The target is a bacterial thioredoxin family protein: MNKNKLRIELLLASPPTGKCQKLLNMVESIKDEVDRDVKLDVYFAGSSNTKTPSEGYKKAVRSKRIRIPASFVNGEKFSEKKIPKKEDFINKISQY

The starting binder is a nanobody of 121 residues: QVQLQESGGGLVQAGGSLRLSCAASRSLSGFSTLNWYRQPPGMQRELVATIFLSGIIYYADSVKGRFTISRDRARNTVYLQMNSLKPEDTGVYYCNARGFPEDSDGPEDYWGQGTQVTVSS

Co-folded model of the target and the binder:
């Protein structure tokens, strides 16, 4: 795998709430700041999509316990319900 | 202060198409989201589509596959292409621009005056 490559997945409400907008804006800001090749995939709950979610995303959603909005980094759940601090998100990204 | 001006509404037969435009008095990059809402007769205003600053798009289920939101940053204009129109799409359509939720006093929220869309059977 390319060390520079990073996948971020977001699960947002349908329709998106203010919290969902906040999380998306934060992730977009991070994408502009990090020197990484970031792929951002956004899913809206209950809506169909043509993308292939990560295995970790599929596992978490199948449990039906995931709280929205949620974020995943390289298929690993990072946050749910509460919006993480930007610096914590960046620190998580640095682990990959 | 931001002004939003909708245009393109009118009367159209079921199955027809319309394109709504919303001209903004300020750069679109100053907003977190650009939105189209509609208010059907006797009902509450409902979100139809959102385009985020990044280009991520949301559609309400009732319009998905039939409506397309887009923007022209050079002209500070947001569009709603409405195809395969149905009588239930009838209503006043509003353009909305919303600021960033992290701003100190909450996001600014600007509305156009609305444009009427009437779809006859």

Residues are numbered sequentially along each chain, not by an antibody scheme. All structures here are computed, and every outcome is a prediction from a modelled interface, not a measurement.

The site combines a target helix bearing Gln21, Lys22, Leu24, Asn25 and Glu28 with a largely nonpolar patch formed by loop residues Ser14, Pro15 and Pro16 and strand residues Val42 and Phe44. The binder's CDR2 loop covers the patch with Phe52, Ile56 and Tyr58 and reaches the helix, which CDR1 and CDR3 also touch. Each design is compared with the baseline, the best design so far, and its changes carry forward only if it becomes the new baseline.

Does changing arginine 98 to tyrosine and glutamate 102 to phenylalanine reduce the binder's affinity? Both lie in CDR3, where Arg98 grazes target Gln21 and Glu102 grazes Lys22 and Asn25.

Yes, predicted affinity falls sharply. The binder has no reliable placement, so contacts cannot explain the loss, though two aromatic rings may suit this polar stretch poorly.

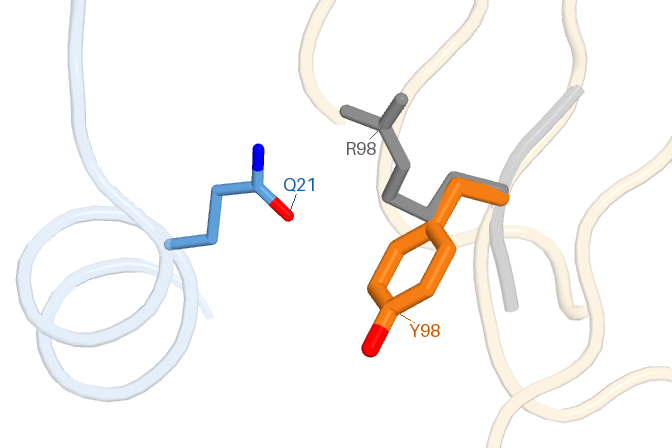
Arginine 98 to tyrosine beside target Gln21, overlaid on the earlier pose, with the old side chain gray, the new one orange and target residues blue. Each close-up shows one of several predicted models, with close polar atoms joined by dashes; the text counts only contacts that most of the models share.

True or false: changing serine 32 to phenylalanine and phenylalanine 52 to tyrosine would cost some binding? Ser32 in CDR1 hydrogen bonds to target Asn25, while Phe52 rests against target Pro16, Gln21, Leu24 and Phe44.

True, much of the predicted binding is lost, and no dependable complex emerges. Phenylalanine cannot make serine's side-chain hydrogen bond, and tyrosine brings a hydroxyl into mostly nonpolar surroundings. Either could be responsible.

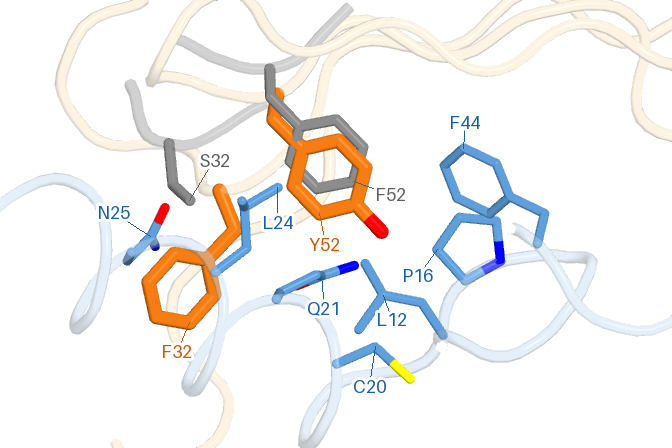
Phenylalanine 52 to tyrosine and serine 32 to phenylalanine, with target residues including Pro16, Gln21, Leu24, Asn25 and Phe44.

Can you tell whether changing phenylalanine 100 to valine improves or worsens binding? This CDR3 ring lies against target Asn25.

It worsens predicted binding. The pose becomes uncertain, which suggests that in this sequence the ring helps seat the binder on the helix.

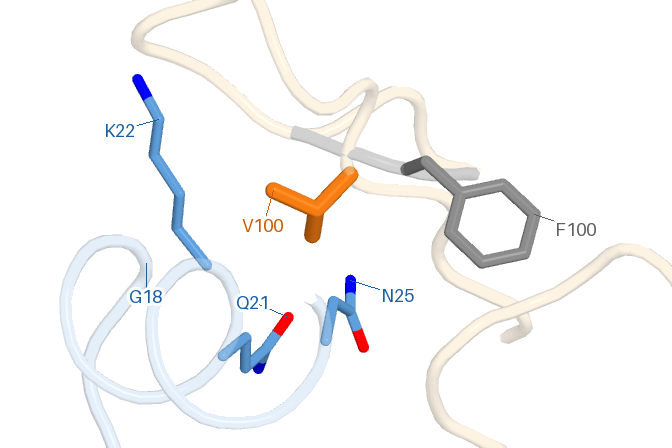
Phenylalanine 100 to valine, with target Gly18, Gln21, Lys22 and Asn25.

What is the likely effect of changing threonine 33 to glutamate? Thr33, in CDR1, sits against target Gln21.

A large loss of binding is predicted. The new contacts cannot be trusted, but a longer, negatively charged side chain may be hard to accommodate so close to the helix.

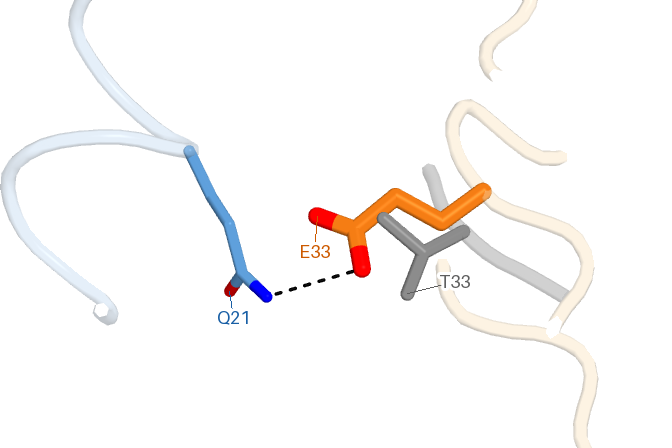
Threonine 33 to glutamate beside target Gln21.

Is changing threonine 33 to isoleucine, isoleucine 57 to leucine and phenylalanine 100 to glycine tolerated without loss of affinity? Thr33 contacts target Gln21, Ile57 in CDR2 brushes target Phe44, and Phe100 contacts target Asn25.

No, computed affinity drops, and the binder finds no settled position. Glycine removes the ring and may loosen CDR3, but its effect cannot be separated from the other two changes.

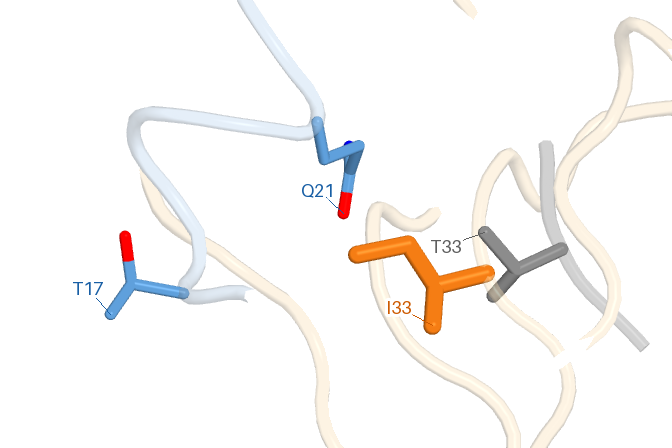
Threonine 33 to isoleucine, with target Thr17 and Gln21.

Would changing threonine 33 to serine, glycine 99 to arginine and glutamate 102 to isoleucine be a gain or a loss? Thr33 leans on target Gln21, Gly99 in CDR3 has no lasting contact, and Glu102 skims target Lys22 and Asn25.

It is a predicted gain, and this design becomes the baseline. Ser33 only grazes Gln21, and neither Arg99 nor Ile102 holds a contact. Elsewhere, binder Arg98 gains a hydrogen bond to target Gln21, the Ser54 backbone gains one to target Glu28, and Ile56 reaches target Leu40, while some packing on target Pro16, Lys22 and Leu24 is lost. The benefit may come from a subtle reseating that no single change can claim.

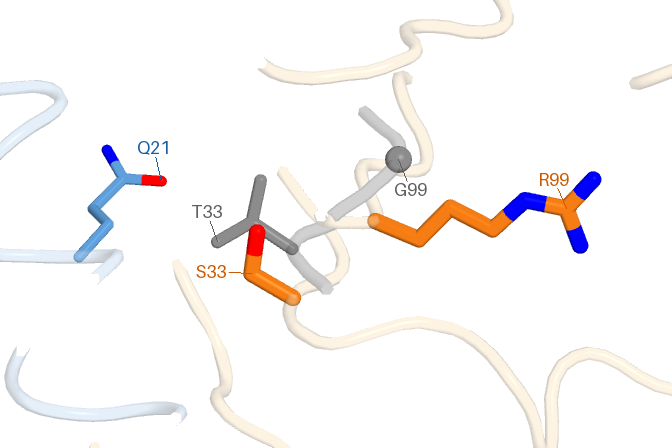
Threonine 33 to serine and glycine 99 to arginine, with target Gln21.

Does changing isoleucine 57 to threonine, tyrosine 58 to phenylalanine and serine 104 to alanine reduce affinity? Ile57 brushes target Phe44, and Ser104 in CDR3 has no regular partner. Tyr58 hydrogen bonds to target Ser14 and lies across Ser14, Pro15, Pro16 and Phe44.

Yes, modelled affinity decreases. Phe58 keeps the packing but lacks the hydrogen bond, Thr57 still brushes Phe44, and Ala104 stays unengaged. Binder Phe100 also loses contact with target Asn25. The missing hydroxyl is one possible contributor.

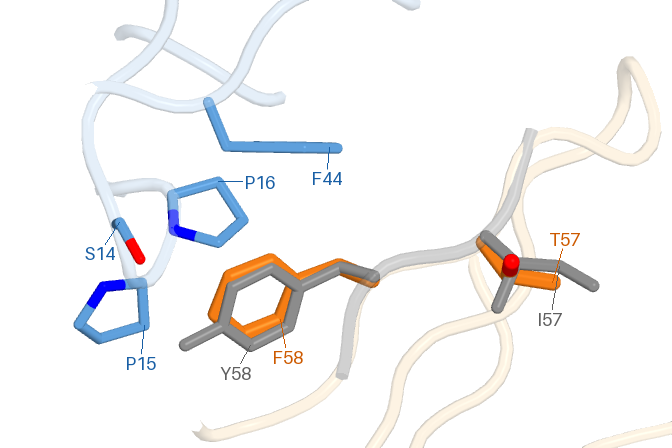
Tyrosine 58 to phenylalanine and isoleucine 57 to threonine, with target Ser14, Pro15, Pro16 and Phe44.

True or false: changing leucine 53 to arginine and phenylalanine 100 to valine would cost some binding? Leu53 in CDR2 just reaches target Glu28, and Phe100 now rests on target Gln21, Lys22 and Asn25.

False, predicted binding improves, and both changes join the baseline. Arg53 lies against Glu28 and forms a salt bridge with target Asp32, while the Val100 backbone hydrogen bonds to Asn25. A long, positive side chain plausibly suits this acidic end of the helix. Valine alone is unfavorable in the starting sequence, so either arginine outweighs its cost or the altered surroundings suit it better.

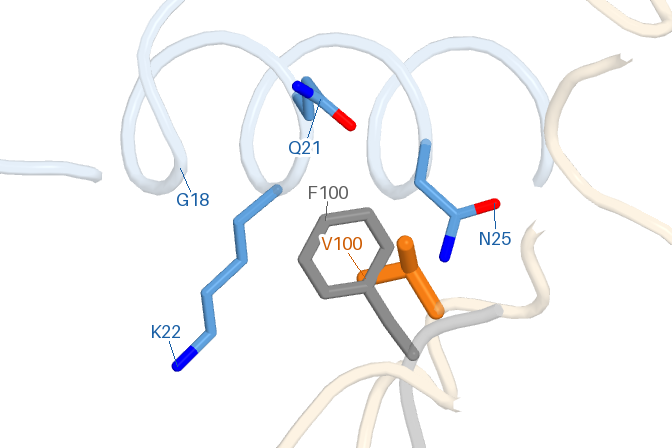
Phenylalanine 100 to valine near target Gly18, Gln21, Lys22 and Asn25.

Can you tell whether changing arginine 53 to histidine and tyrosine 58 to valine improves or worsens binding? Arg53 engages target Glu28 and Asp32, and Tyr58 covers target Ser14, Pro15, Pro16 and Phe44.

It greatly worsens predicted binding, leaving no credible pose. Histidine is shorter than arginine and mostly neutral, and valine lacks a broad ring, so two anchors may weaken together.

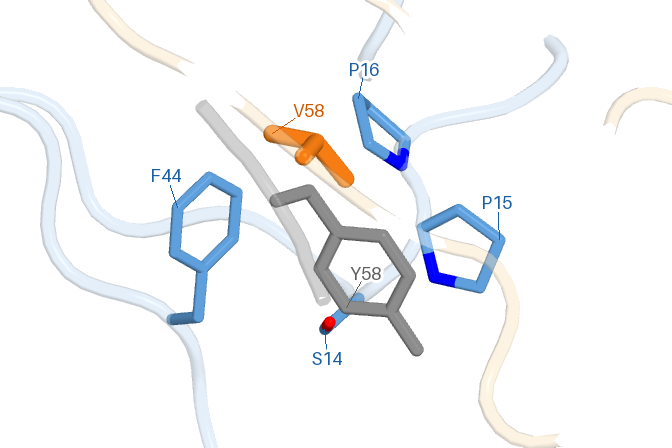
Tyrosine 58 to valine, with target Ser14, Pro15, Pro16 and Phe44.

What is the likely effect of changing serine 54 to isoleucine and valine 100 to threonine? Ser54 in CDR2 hydrogen bonds to target Glu28 through both side chain and backbone, and the Val100 backbone bonds to target Asn25.

No real change is predicted, so the baseline stays. Ile54 packs against target Glu28 and Leu40, while Thr100 only skims target Gln21 and Asn25. Binder Ser33 and Phe52 gain contacts, but Arg53 loses its salt bridge and Arg98 its hydrogen bond. The new contacts seem to offset the lost polar ones.

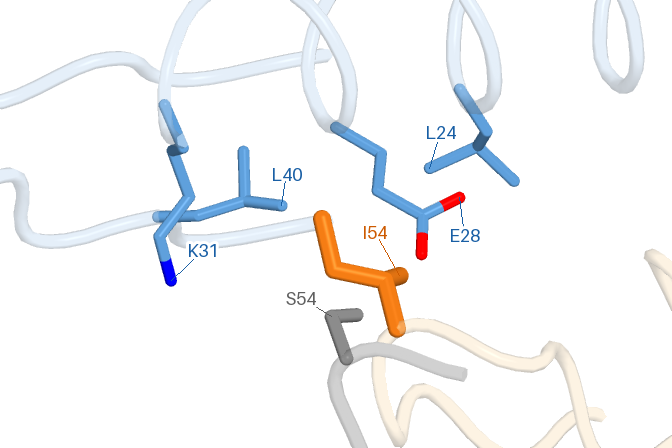
Serine 54 to isoleucine, with target Leu24, Glu28, Lys31 and Leu40.

Is changing serine 54 to tyrosine, tyrosine 58 to tryptophan and arginine 98 to serine tolerated without loss of affinity? Ser54 bonds to target Glu28, Tyr58 covers the target's proline patch, and Arg98 bonds to target Gln21.

No, affinity is predicted to fall. Tyr54 contacts Glu28 and hydrogen bonds to target Asp32, and Trp58 covers the patch and bonds to target Ser14. However, Ser98 hardly reaches Gln21, and binder Arg53 no longer packs against Glu28. The larger rings may not repay the hydrogen bonds given up along the helix.

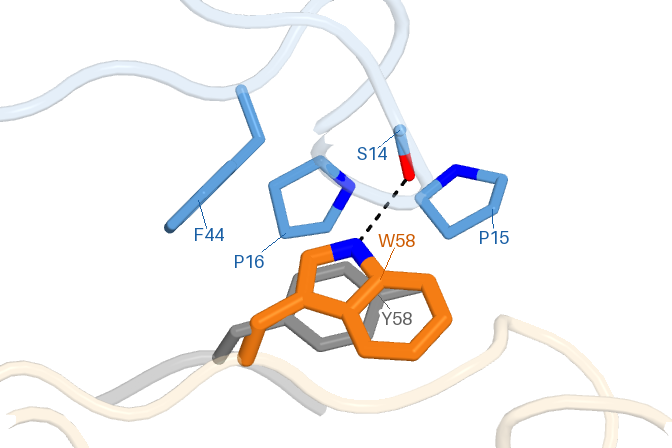
Tyrosine 58 to tryptophan, with target Ser14, Pro15, Pro16 and Phe44.

Would changing proline 101 to serine be a gain or a loss? In the baseline, this CDR3 proline has no persistent contact with the target.

It is a computed gain, and Ser101 enters the baseline. Serine touches target Lys22 and Asn25 too lightly to explain the result. Lifting proline's backbone constraint may let the loop settle more favorably.

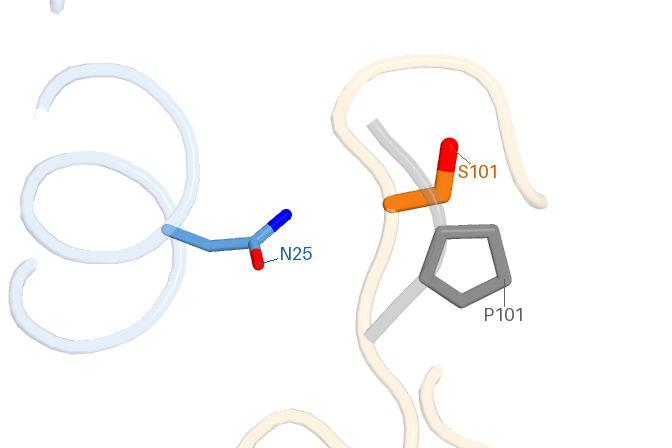
Proline 101 to serine beside target Asn25.

Does changing serine 32 to glycine, arginine 53 to glutamate and serine 101 to glycine reduce affinity? Ser32 bonds to target Asn25, Arg53 now forms salt bridges with both target Glu28 and Asp32, and Ser101 grazes target Lys22 and Asn25.

Yes, predicted affinity drops steeply, and the binder adopts a different pose. Gly32 brushes target Gln21, the Glu53 backbone bonds to that same residue, and Gly101 holds no contact. Repulsion between Glu53 and the target's acidic pair is a plausible cause, although the glycines may also loosen their loops.

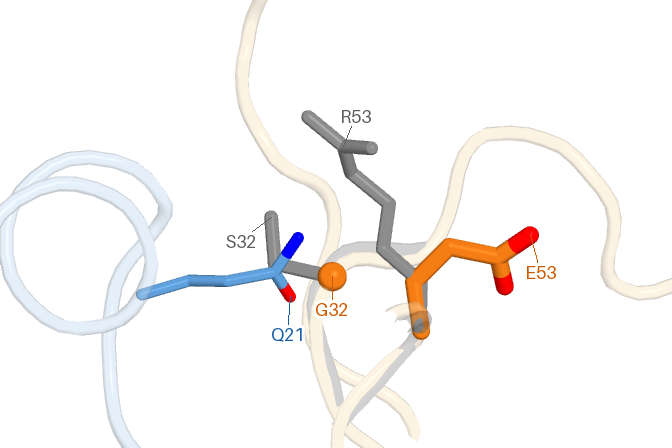
Arginine 53 to glutamate and serine 32 to glycine near target Gln21, with the old binder overlaid on the new pose.

True or false: changing serine 101 to aspartate and isoleucine 102 to leucine would cost some binding? Ser101 skims target Lys22 and Asn25, and Ile102 now rests on target Met26.

True, binding is expected to weaken. Leu102 contacts both Lys22 and Met26, while Asp101 finds no stable partner despite the nearby lysine. An unpaired charge or an altered loop shape could be the cost, but the contacts do not settle it.

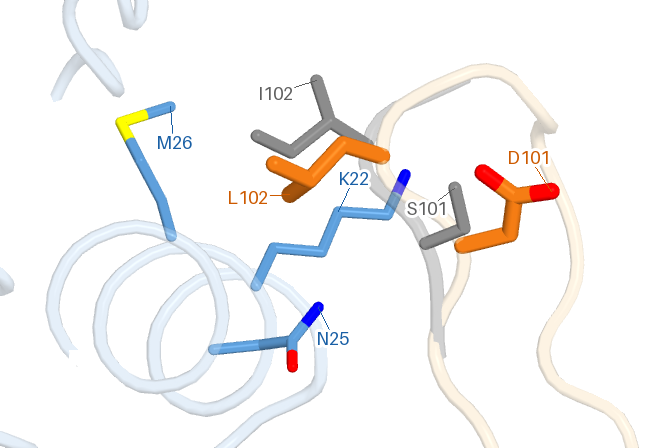
Isoleucine 102 to leucine and serine 101 to aspartate, with target Lys22, Asn25 and Met26.

Can you tell whether changing serine 101 to phenylalanine improves or worsens binding? The serine lightly touches target Lys22 and Asn25.

Neither, as the prediction looks neutral, and the baseline keeps serine. Phe101 only grazes Lys22, which gains a hydrogen bond from the backbone of binder Ser104. The position seems to have room for a ring but little surface for it to cover.

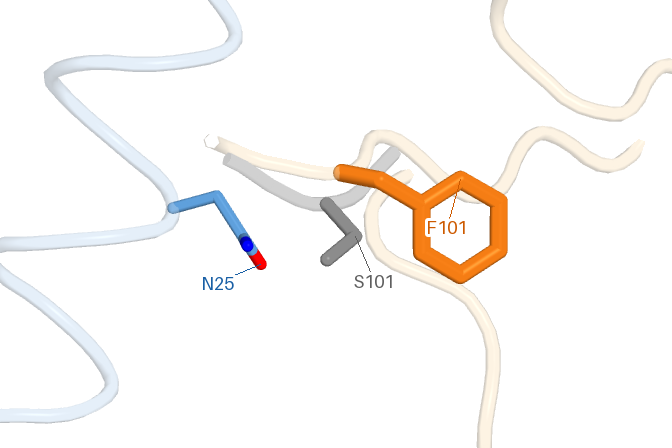
Serine 101 to phenylalanine beside target Asn25.

What is the likely effect of changing arginine 53 to tyrosine? The arginine lies along target Glu28 and pairs with the charges of Glu28 and Asp32.

A large loss is predicted. Tyr53 still rests on Glu28, and binder Phe52 gains contact with target Pro16 and Phe44, but both salt bridges disappear. This single change suggests that packing cannot replace the positive charge.

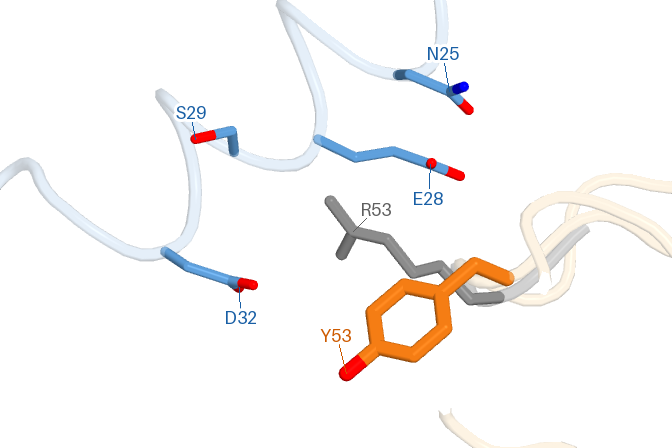
Arginine 53 to tyrosine, with target Asn25, Glu28, Ser29 and Asp32.

Is changing serine 54 to arginine, tyrosine 58 to phenylalanine and isoleucine 102 to glutamate tolerated without loss of affinity? Ser54 bonds to target Glu28, Tyr58 bonds to target Ser14 while covering the patch, and Ile102 contacts target Met26.

No, much of the computed affinity is lost, and the binder's placement is unresolved. Crowding at 54, the missing hydroxyl at 58 and a charge beside the target's methionine could each contribute.

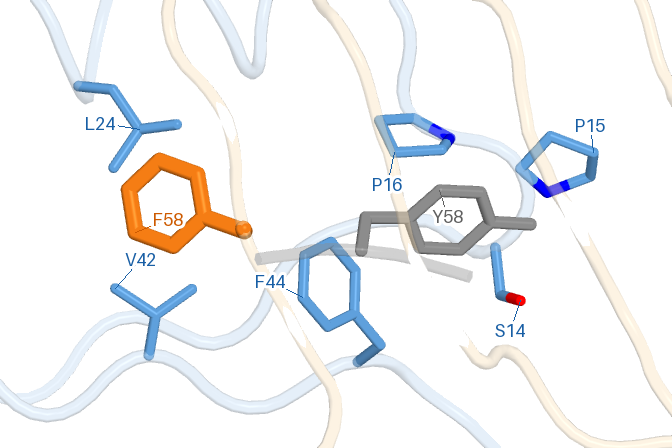
Tyrosine 58 to phenylalanine, with target Ser14, Pro15, Pro16, Leu24, Val42 and Phe44.

Would changing arginine 53 to proline be a gain or a loss? Arg53 packs against target Glu28 and forms salt bridges with it and Asp32.

It is a large predicted loss. Pro53 touches Glu28 but makes neither bridge. Binder Ser32, Ser33 and Phe52 gain contacts, while Ile56 leaves target Phe44 and Arg98 loses its bond to target Gln21. The missing charge is again the likely cause, perhaps compounded by a stiffer CDR2.

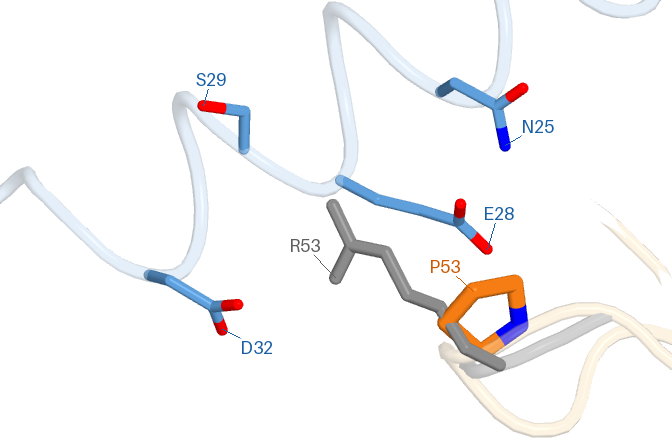
Arginine 53 to proline, with target Asn25, Glu28, Ser29 and Asp32.

Does changing phenylalanine 52 to aspartate and valine 100 to isoleucine reduce affinity? Phe52 rests on target Leu24, and Val100 meets target Asn25 through packing and a backbone hydrogen bond.

Yes, modelled affinity decreases greatly, with no trustworthy pose. Placing a charge against nonpolar Leu24 seems more disruptive than slightly enlarging valine, though neither change is tested alone.

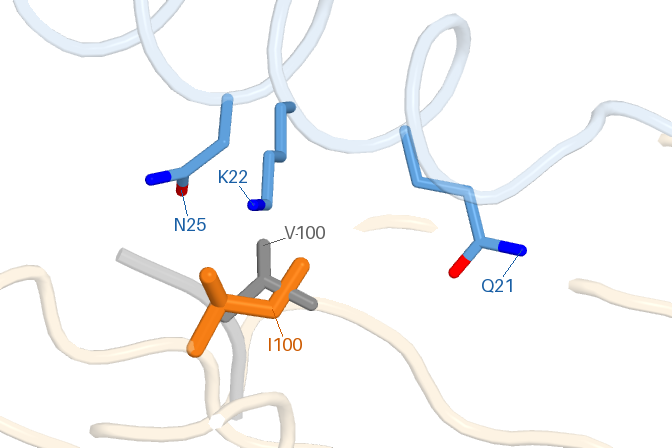
Valine 100 to isoleucine, overlaid on the earlier pose, with target Gln21, Lys22 and Asn25.

The best design overall is the baseline reached by changing proline 101 to serine: QVQLQESGGGLVQAGGSLRLSCAASRSLSGFSSLNWYRQPPGMQRELVATIFRSGIIYYADSVKGRFTISRDRARNTVYLQMNSLKPEDTGVYYCNARRVSIDSDGPEDYWGQGTQVTVSS

It differs from the start at Ser33, Arg53, Arg99, Val100, Ser101 and Ile102. Its predicted binding is far better than the starting design's, and its interface is modelled with moderate confidence.

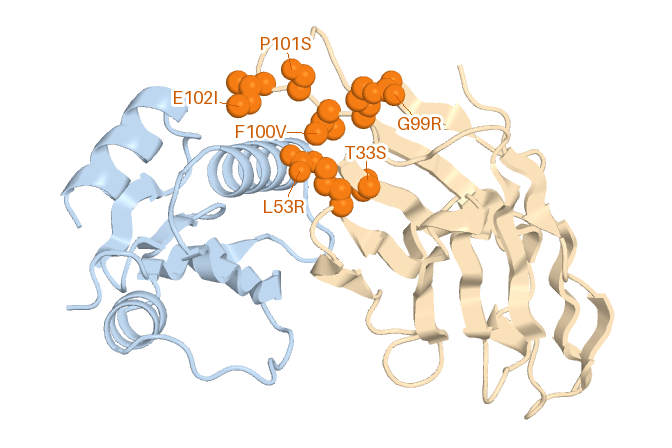
The whole final complex, with the target pale blue, the binder pale orange and side chains that differ from the start as orange spheres.

Against this target, the predictions favor a binder whose CDR2 joins charge pairing to nonpolar packing. The clearest preference is for arginine at 53, facing target Glu28 and Asp32. Beside it, a small Ser54 hydrogen bonds to Glu28, although isoleucine is tolerated in one combination. Hydrophobic Phe52 and Ile56 cover target Leu24, Val42 and Phe44, and Tyr58 offers a ring to the target's prolines and a hydroxyl to its Ser14.

Along the helix, the favored design uses Ser32 and the Val100 backbone to hydrogen bond to target Asn25, Arg98 to bond to target Gln21, and nonpolar Ile102 to meet target Met26. Framework Lys64 adds a bond to target Ser47, whose value is untested. At binder position 101, serine does better than proline, and phenylalanine does about as well as serine.

The predictions argue most directly against removing the positive charge at binder position 53 or placing glutamate at 33. Less certainly, because these changes come in groups, they also disfavor replacing Ser32, Phe52, Tyr58 or Arg98, or placing acidic side chains at 101 and 102.